# Tuning an antibody Fv against a DUF423-domain protein

The target, a DUF423-domain-containing protein from Dimargaritaceae: MASLISHTLFWRLGCVLGASGVGLGAYGSHGFPRQVNGDEQRVGQWRTAVQYQMMHSLALLAAAYSKRSLVASAFLASGTVLFSGTLYLRALNPDQFSGLRRLAPTGGMLLIFGWLALAV

The starting Fv: VH: EVQLVESGGGLVQPGGSLRLSCAASGFTIIGYEMNWVRQAPGKGLEWVGFIAMYLAQQTTEYSTSVKGRFTISRDNSKNTLYLQMNSLRAEDTAVYYCARSFLDTGMDFWGQGTLVTVSS VL: DIQMTQSPSSLSASVGDRVTITCRASSSVNGLHWYQQKPGKAPKLLIYDASKLQSGVPSRFSGSGSGTDYTLTISSLQPEDFATYYCQQDYNDKLTFGQGTKLEIK

Predicted complex (target, then binder):
Amino acid sequence: MASLISHTLFWRLGCVLGASGVGLGAYGSHGFPRQVNGDEQRVGQWRTAVQYQMMHSLALLAAAYSKRSLVASAFLASGTVLFSGTLYLRALNPDQFSGLRRLAPTGGMLLIFGWLALAV
Amino acid sequence: EVQLVESGGGLVQPGGSLRLSCAASGFTIIGYEMNWVRQAPGKGLEWVGFIAMYLAQQTTEYSTSVKGRFTISRDNSKNTLYLQMNSLRAEDTAVYYCARSFLDTGMDFWGQGTLVTVSS
Amino acid sequence: DIQMTQSPSSLSASVGDRVTITCRASSSVNGLHWYQQKPGKAPKLLIYDASKLQSGVPSRFSGSGSGTDYTLTISSLQPEDFATYYCQQDYNDKLTFGQGTKLEIK
Repeated sequence: MASLISHTLFWRLGCVLGASGVGLGAYGSHGFPRQVNGDEQRVGQWRTAVQYQMMHSLALLAAAYSKRSLVASAFLASGTVLFSGTLYLRALNPDQFSGLRRLAPTGGMLLIFGWLALAV
Repeated sequence: EVQLVESGGGLVQPGGSLRLSCAASGFTIIGYEMNWVRQAPGKGLEWVGFIAMYLAQQTTEYSTSVKGRFTISRDNSKNTLYLQMNSLRAEDTAVYYCARSFLDTGMDFWGQGTLVTVSS
Repeated sequence: DIQMTQSPSSLSASVGDRVTITCRASSSVNGLHWYQQKPGKAPKLLIYDASKLQSGVPSRFSGSGSGTDYTLTISSLQPEDFATYYCQQDYNDKLTFGQGTKLEIK
């Protein structure tokens, strides 16, 4: 019962991340580039954040459907939020969020461990 | 063993351009933040800029003294870091070091430095 | 930009002395690093993240501090320790070094 409920919660999180990723991607195509006057580095950070969010929303759905590992799902979920979330924040305001410079690499490492844990 | 070897220094006139190279061996530069640090004769260390590790989106940052004039890049197939210096000024005269860092660990390996002299 | 101010700018000491060098940041940082540089040589990392000893560095070197105030201590000065010392922050994207402290033999 508890294990099934936990996989359902990660399934729902994957759906939310997927849906919000489509919305953020639409903004990233037109609205965000205009907001930052075409700053290539900031636009690229946003695009990468959307890309990783979309890819790992699918990974969460697959993990939840297969019921393989709650540990893998936790790494994938936390890694996605940390990686993509940090990239969005730093793209929006690089000066204000400059002190978060290491969180994206940390999130990336969590994602790597999440994928590896899923294989076990 | 880890090695960093700078090259490309020399005498250049004000307003000129010069490209420095830093050949890395014993590690792969995409896994590290790669820095340029300079030291004017008889002066202290001055950070010039960096290119972030791959997981931090390879973003570049520059000190205010060189921003807009200097460009940091790398060639991953040659495992080599570059510093393109344009619109050089007398105050850019220094020994230029490359150095690597990984997250919170500081710059644990440095090259021997290459001298750039900007003089009429 | 976060400015790093070292004290003292220079210092004379004898072999065996206990030496303390301080570094103050203009705003709070989350740990910083200490480097040693001898004339004609590249800097060498001594202490990272305020207090962690780099591999191969003698245990007479130690670091402490948090926030804006940081200290490098050499517990018993050796002849090879006469050099210039720098602190450096990497809290934000604009890395900065202190101006340096020259440690000379008395």

The site was a helical surface combining a basic patch (Arg90, Arg101, Arg102, beside Ser98 and Gly99), a nonpolar stretch (Phe83, Leu87, Ala104, Pro105, Gly108, Met109) and a polar edge (Gln41, Gln45). Antibody residues carry H: or L: and are numbered sequentially along each chain; unprefixed residues are the target's. All structures and binding effects here were computed, not measured.

## CDR-L3 and the heavy-chain loops

Round 1 changed L:tyrosine 91 to phenylalanine and L:leucine 95 to glutamine, both in CDR-L3. The tyrosine had rested on Gly99, and the leucine had grazed Arg101. The pair was predicted to boost binding and was carried forward. The contacts stayed the same, leaving the gain unexplained, though the hydroxyl was apparently dispensable.

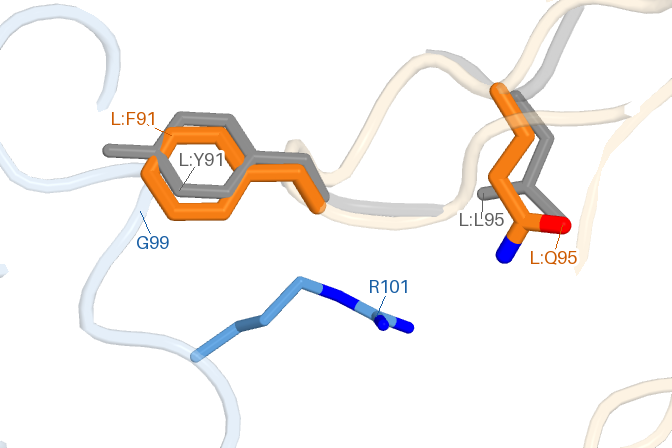
L:Tyr91 to Phe and L:Leu95 to Gln near Gly99 and Arg101, with old side chains gray, new ones orange and target residues blue. Each close-up shows one of several predicted models, with close polar atoms joined by dashes; the text goes by what most predictions agree on, which may be fewer bonds.

Round 2 took H:leucine 55 to valine in CDR-H2 and H:aspartate 104 to leucine in CDR-H3. The leucine had covered Pro105, Gly108 and Met109, while the aspartate had brushed Arg102. This was predicted to diminish binding sharply. H:Leu104 packed against Arg102, but H:Val55 only skimmed the nonpolar stretch, probably lacking the reach.

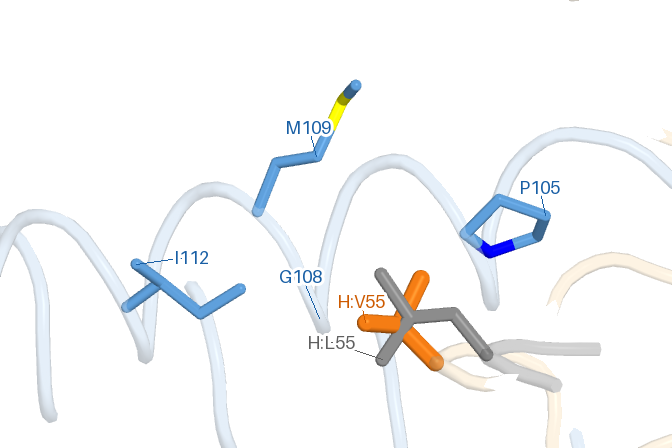
H:Leu55 to Val beside Pro105, Gly108, Met109 and Ile112.

Round 3 combined H:alanine 56 to tryptophan, H:threonine 59 to isoleucine and H:aspartate 104 to asparagine. The originals had touched, respectively, Pro105, the Gln41/Gln45 edge and, lightly, Arg102. The trio was predicted to destabilize the complex severely. H:Trp56 packed on and hydrogen-bonded to Tyr52, but H:Ile59 kept only Gln45, and packing on Met109 disappeared. The bulky indole may have displaced the loop.

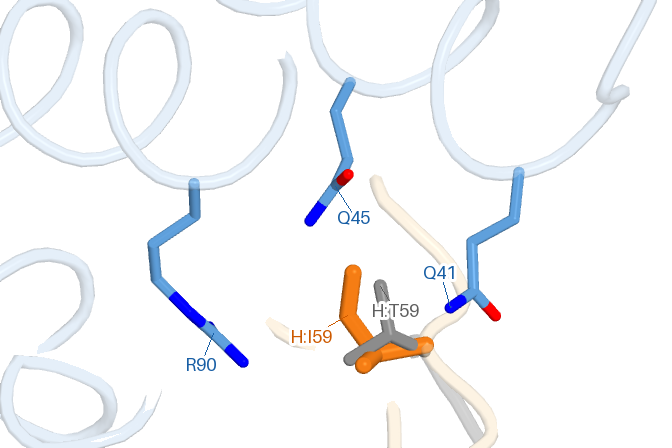
H:Thr59 to Ile near Gln41, Gln45 and Arg90.

In round 4, CDR-H2 received H:alanine 52 to leucine and H:glutamine 57 to glutamate. The alanine had no lasting contact; the glutamine had leaned on Leu87. Together they were predicted to stabilize the complex, giving a new best design so far. H:Leu52 reached Arg101, and H:Glu57 packed on Gln45 and Thr48, hydrogen-bonding to the latter. L:Phe91 and L:Asn92 also gained backbone hydrogen bonds to Arg101, suggesting a more snugly held arginine.

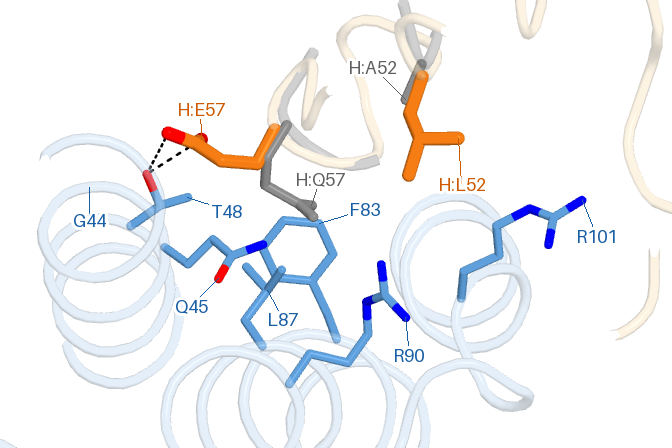
H:Ala52 to Leu and H:Gln57 to Glu among Gln45, Thr48, Leu87 and Arg101.

## Around Arg101 and Arg102

Round 5 tried H:leucine 55 to isoleucine, H:aspartate 104 to serine and L:aspartate 93 to asparagine. These had packed on Gly108, Arg102 and Ser98, respectively, and L:Asp93 had formed salt bridges with Arg90 and Arg101. The set was predicted to diminish binding greatly. H:Ile55 still packed well and H:Ser104 grazed Arg102, but neutral L:Asn93 lost the salt bridges, the likeliest cause.

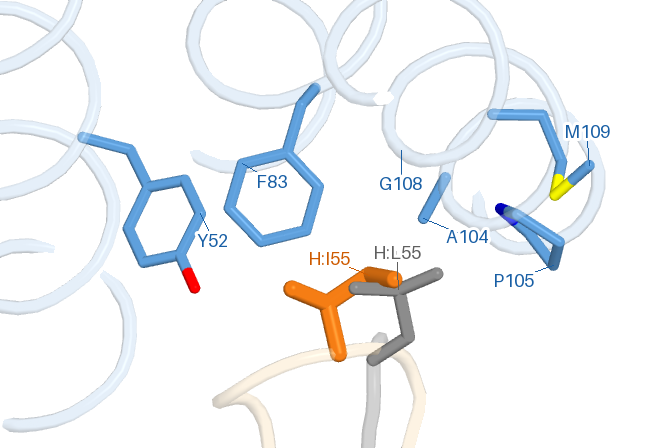
H:Leu55 to Ile near Tyr52, Phe83, Pro105 and Gly108.

Round 6 paired L:asparagine 30 to glycine, at a CDR-L1 position clear of the target, with L:aspartate 90 to asparagine. That aspartate had a salt bridge to Arg102 and a backbone hydrogen bond to Arg101. Predicted binding hardly moved, and neither substitution was kept. L:Asn90 hydrogen-bonded to both arginines while H:Asp104 took up a salt bridge with Arg102, perhaps evening the trade.

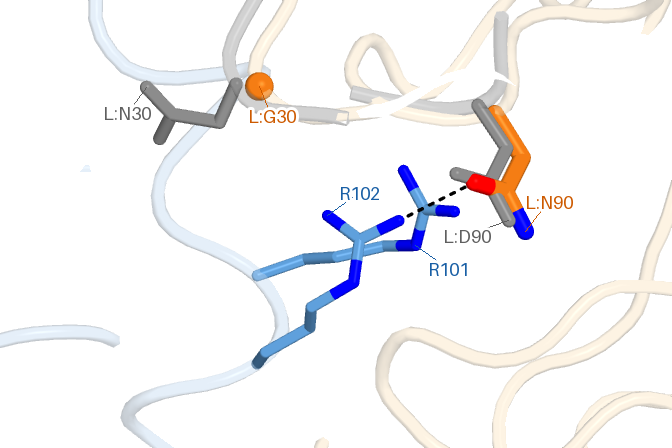
L:Asp90 to Asn and L:Asn30 to Gly, shown with Arg101 and Arg102.

Round 7 changed H:leucine 103 to alanine, H:aspartate 104 to glutamate and L:asparagine 92 to glutamine. Both heavy-chain residues had packed on Arg102, the leucine also on Pro105, and the asparagine had lain against Ser98. The complex was predicted to be about as stable, so the best design so far stood. CDR-H3 shed packing, but backbone hydrogen bonds from H:Ala103 to Arg102 and L:Gln92 to Arg101 persisted, and the glutamine bonded to Ser98. Main-chain contacts, which can survive side-chain swaps, plausibly mattered more here.

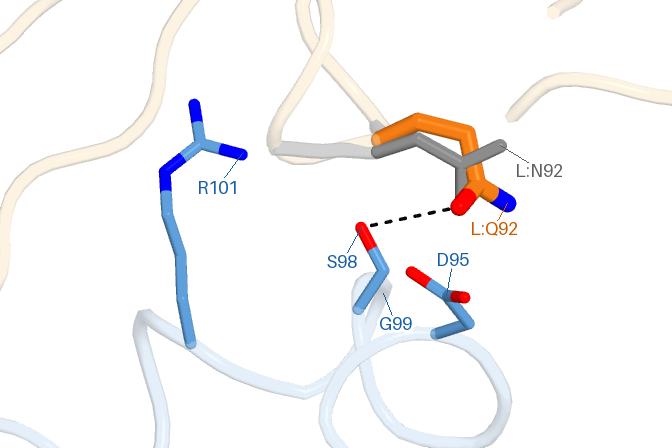
L:Asn92 to Gln beside Ser98, Gly99 and Arg101.

For round 8, the substitutions were H:glutamate 33 to leucine and L:phenylalanine 91 to glycine. The CDR-H1 glutamate had paired with Arg101 and Arg102; the ring had covered Gly99. They were predicted to destabilize the complex heavily. No reliable binding arrangement emerged, and losing either the countercharge or the ring could have been responsible.

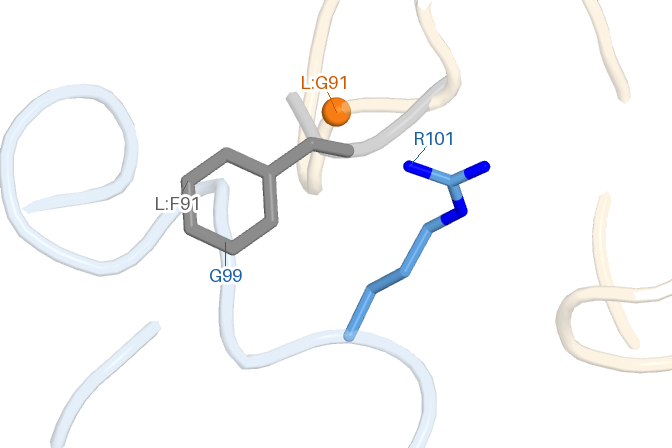
L:Phe91 to Gly near Gly99 and Arg101, with the variant laid onto the earlier design's pose.

## The rim from Gly99 to Gly108

Round 9 brought H:leucine 55 to alanine, L:asparagine 92 to glycine and L:glutamine 95 to leucine. The old residues had contacted Gly108, Ser98 and Arg101, and the fringe of Arg101, respectively. A steep drop in binding was predicted. The model could not place the Fv confidently, so blaming the shortened side chain at H:55 was only a guess.

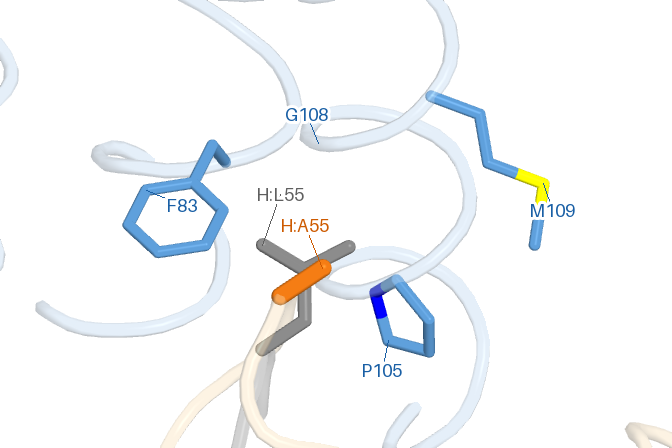
H:Leu55 to Ala near Phe83, Pro105, Gly108 and Met109.

Round 10 swapped H:methionine 53 to tyrosine and L:phenylalanine 91 to asparagine, replacing side chains that had rested on Pro105 and Gly99. This was predicted to diminish binding substantially. H:Tyr53 found no steady partner, and L:Asn91 merely brushed Gly99 and Arg101. Glycine leaves its backbone exposed, which a flat ring probably covered better than a small amide.

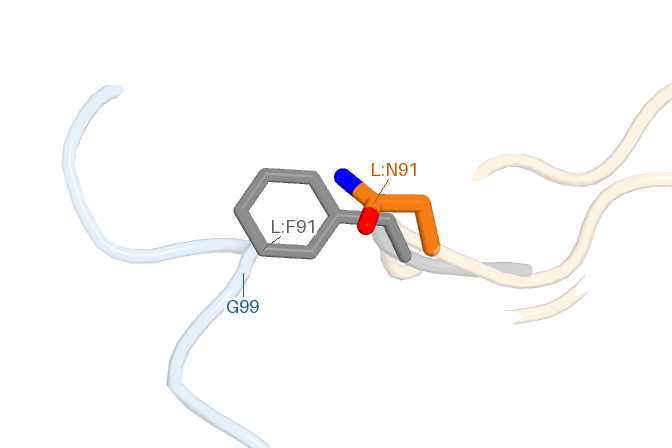
L:Phe91 to Asn beside Gly99.

Round 11 introduced H:glycine 31 to phenylalanine, H:leucine 52 to alanine and L:asparagine 92 to serine. The glycine had been out of contact, the leucine against Arg101, and the asparagine against Ser98 and bonded to Arg101. The combination was predicted to destabilize the complex markedly. Neither H:Phe31 nor H:Ala52 engaged the target, and the backbone bonds from L:91 and L:92 to Arg101 faded. This partly reversed round 4, suggesting that H:Leu52 helped hold that arginine.

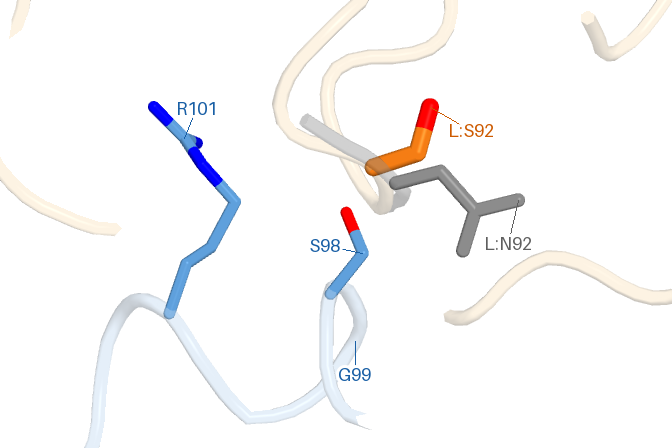
L:Asn92 to Ser near Ser98, Gly99 and Arg101.

Round 12 tested H:leucine 55 to lysine with H:aspartate 104 to asparagine, at positions packed on Gly108 and Arg102. The pair was predicted to diminish binding. H:Lys55 made no lasting contact and H:Asn104 only grazed Arg102. A charged amine probably suited the nonpolar stretch poorly.

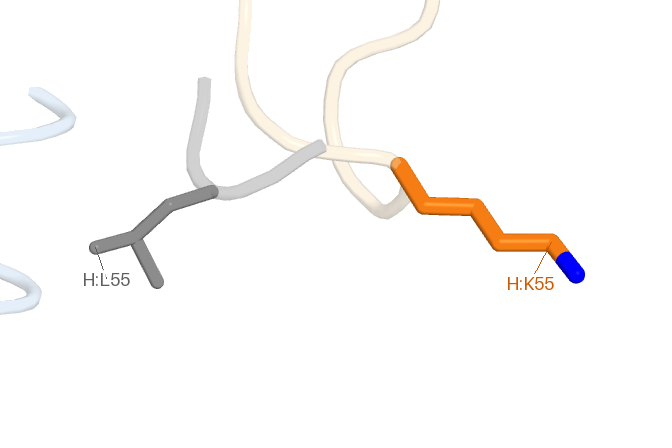
H:Leu55 to Lys, with the old binder laid onto the new pose and no target residue close enough to draw.

## Both chains at the basic patch

Round 13 made H:phenylalanine 50 to glycine, H:leucine 52 to arginine and L:glutamine 95 to leucine. The first two had packed on Arg101, which the third had lightly touched. These were predicted to destabilize the complex drastically. No dependable pose resulted; stripping a ring from Arg101 and putting a like charge beside it were both plausible causes.

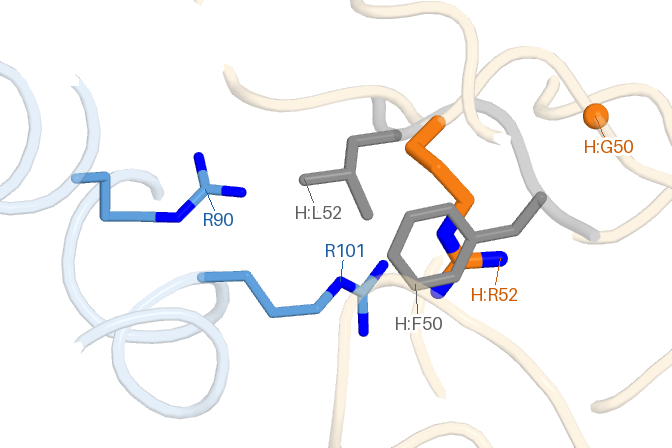
H:Phe50 to Gly and H:Leu52 to Arg near Arg90 and Arg101.

Round 14 joined H:aspartate 104 to leucine, L:glycine 31 to leucine and L:aspartate 90 to asparagine. H:Asp104 had packed on Arg102, L:Asp90 had formed a salt bridge with it, and the glycine had been free. The trio was predicted to boost binding and became the best design so far. Both leucines brushed Arg102, L:Asn90 hydrogen-bonded to both arginines, and L:Phe91 added a backbone bond to Arg102. That arginine apparently accepted neutral partners, though no single substitution could be credited. Round 2's loss now pointed more toward H:Val55.

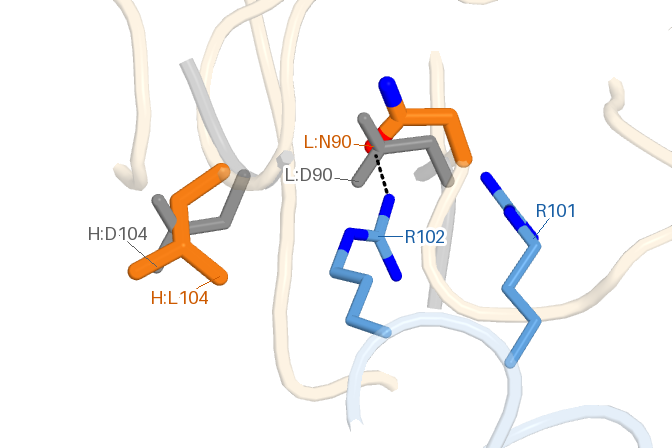
L:Asp90 to Asn and H:Asp104 to Leu beside Arg101 and Arg102.

Round 15 changed H:phenylalanine 50 to proline and L:aspartate 93 to tyrosine. The ring had lain on Arg101, and the aspartate had engaged Arg90, Ser98 and Arg101. Binding was predicted to diminish dramatically. The Fv had no trustworthy placement, perhaps because Arg101 lost both packing and a countercharge, or because proline distorted the strand.

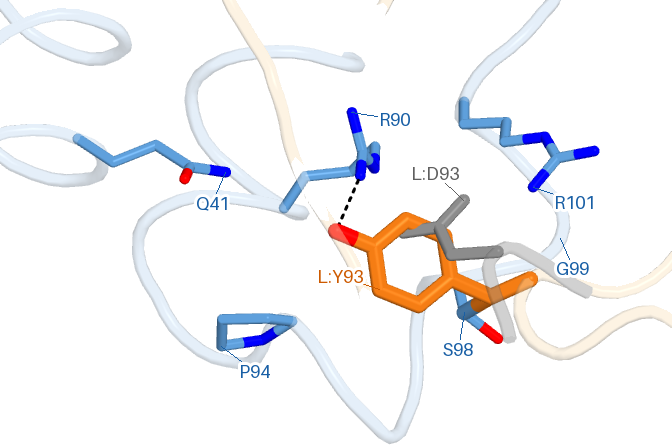
L:Asp93 to Tyr among Arg90, Ser98, Gly99 and Arg101.

Round 16 combined H:glycine 31 to phenylalanine, away from the target, with L:asparagine 92 to glycine, where the backbone had bonded to Arg101. Binding was predicted to stay about level, and neither was adopted. H:Phe31 touched nothing steadily and L:Gly92 kept the bond, suggesting that these substitutions had not driven the losses in rounds 9 and 11.

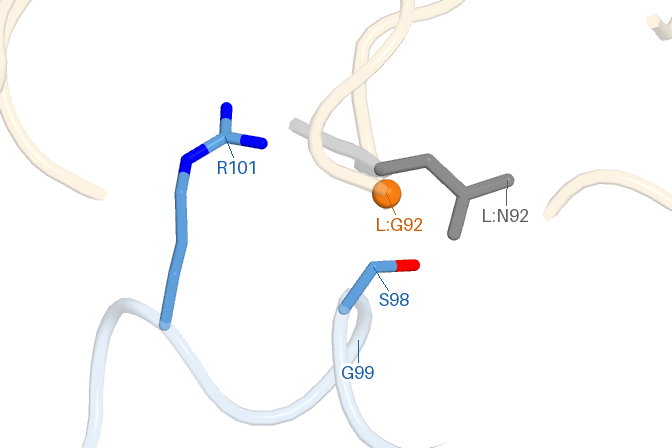
L:Asn92 to Gly near Ser98, Gly99 and Arg101.

## The whole interface

The best design overall came from round 14 and was predicted to bind far better than the start, with a confidently modelled interface. It carried H:Leu52, H:Glu57, H:Leu104, L:Leu31, L:Asn90, L:Phe91 and L:Gln95.

Its sequence: VH: EVQLVESGGGLVQPGGSLRLSCAASGFTIIGYEMNWVRQAPGKGLEWVGFILMYLAEQTTEYSTSVKGRFTISRDNSKNTLYLQMNSLRAEDTAVYYCARSFLLTGMDFWGQGTLVTVSS VL: DIQMTQSPSSLSASVGDRVTITCRASSSVNLLHWYQQKPGKAPKLLIYDASKLQSGVPSRFSGSGSGTDYTLTISSLQPEDFATYYCQQNFNDKQTFGQGTKLEIK

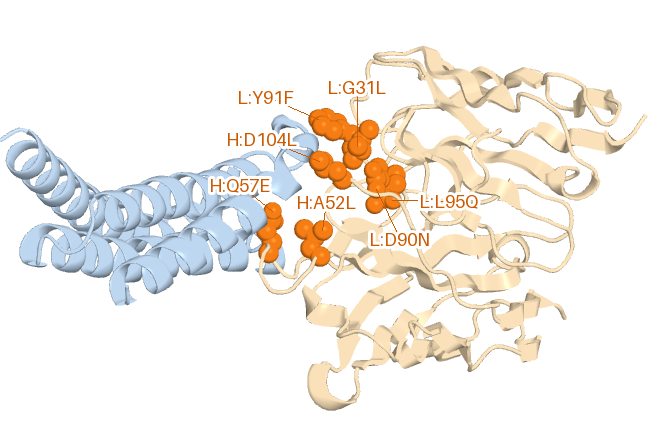
The final complex, with the target pale blue, the binder pale orange and side chains that differ from the start as orange spheres.

Substitutions always came in groups, so individual roles remain inferences. The predictions favored enclosing Arg101 with acids at H:33 and L:93, the latter also reaching Arg90, and with nonpolar packing from H:Phe50 and H:Leu52. Backbone hydrogen bonds from L:90 to L:92 and H:103 held Arg101 and Arg102, while L:90 and H:104 needed no charge. Gly99 suited an aromatic ring at L:91, the Pro105 to Gly108 surface suited H:Met53, H:Leu55 and a small H:Ala56, and H:Thr59 and H:Thr60 served the polar edge.

The predictions argued against removing the acids around Arg101, placing a positive charge beside it, shrinking H:50, H:52 or L:91, or crowding H:53 and H:56 with aromatics. Every variant that replaced H:Leu55 fared worse, even with another nonpolar side chain.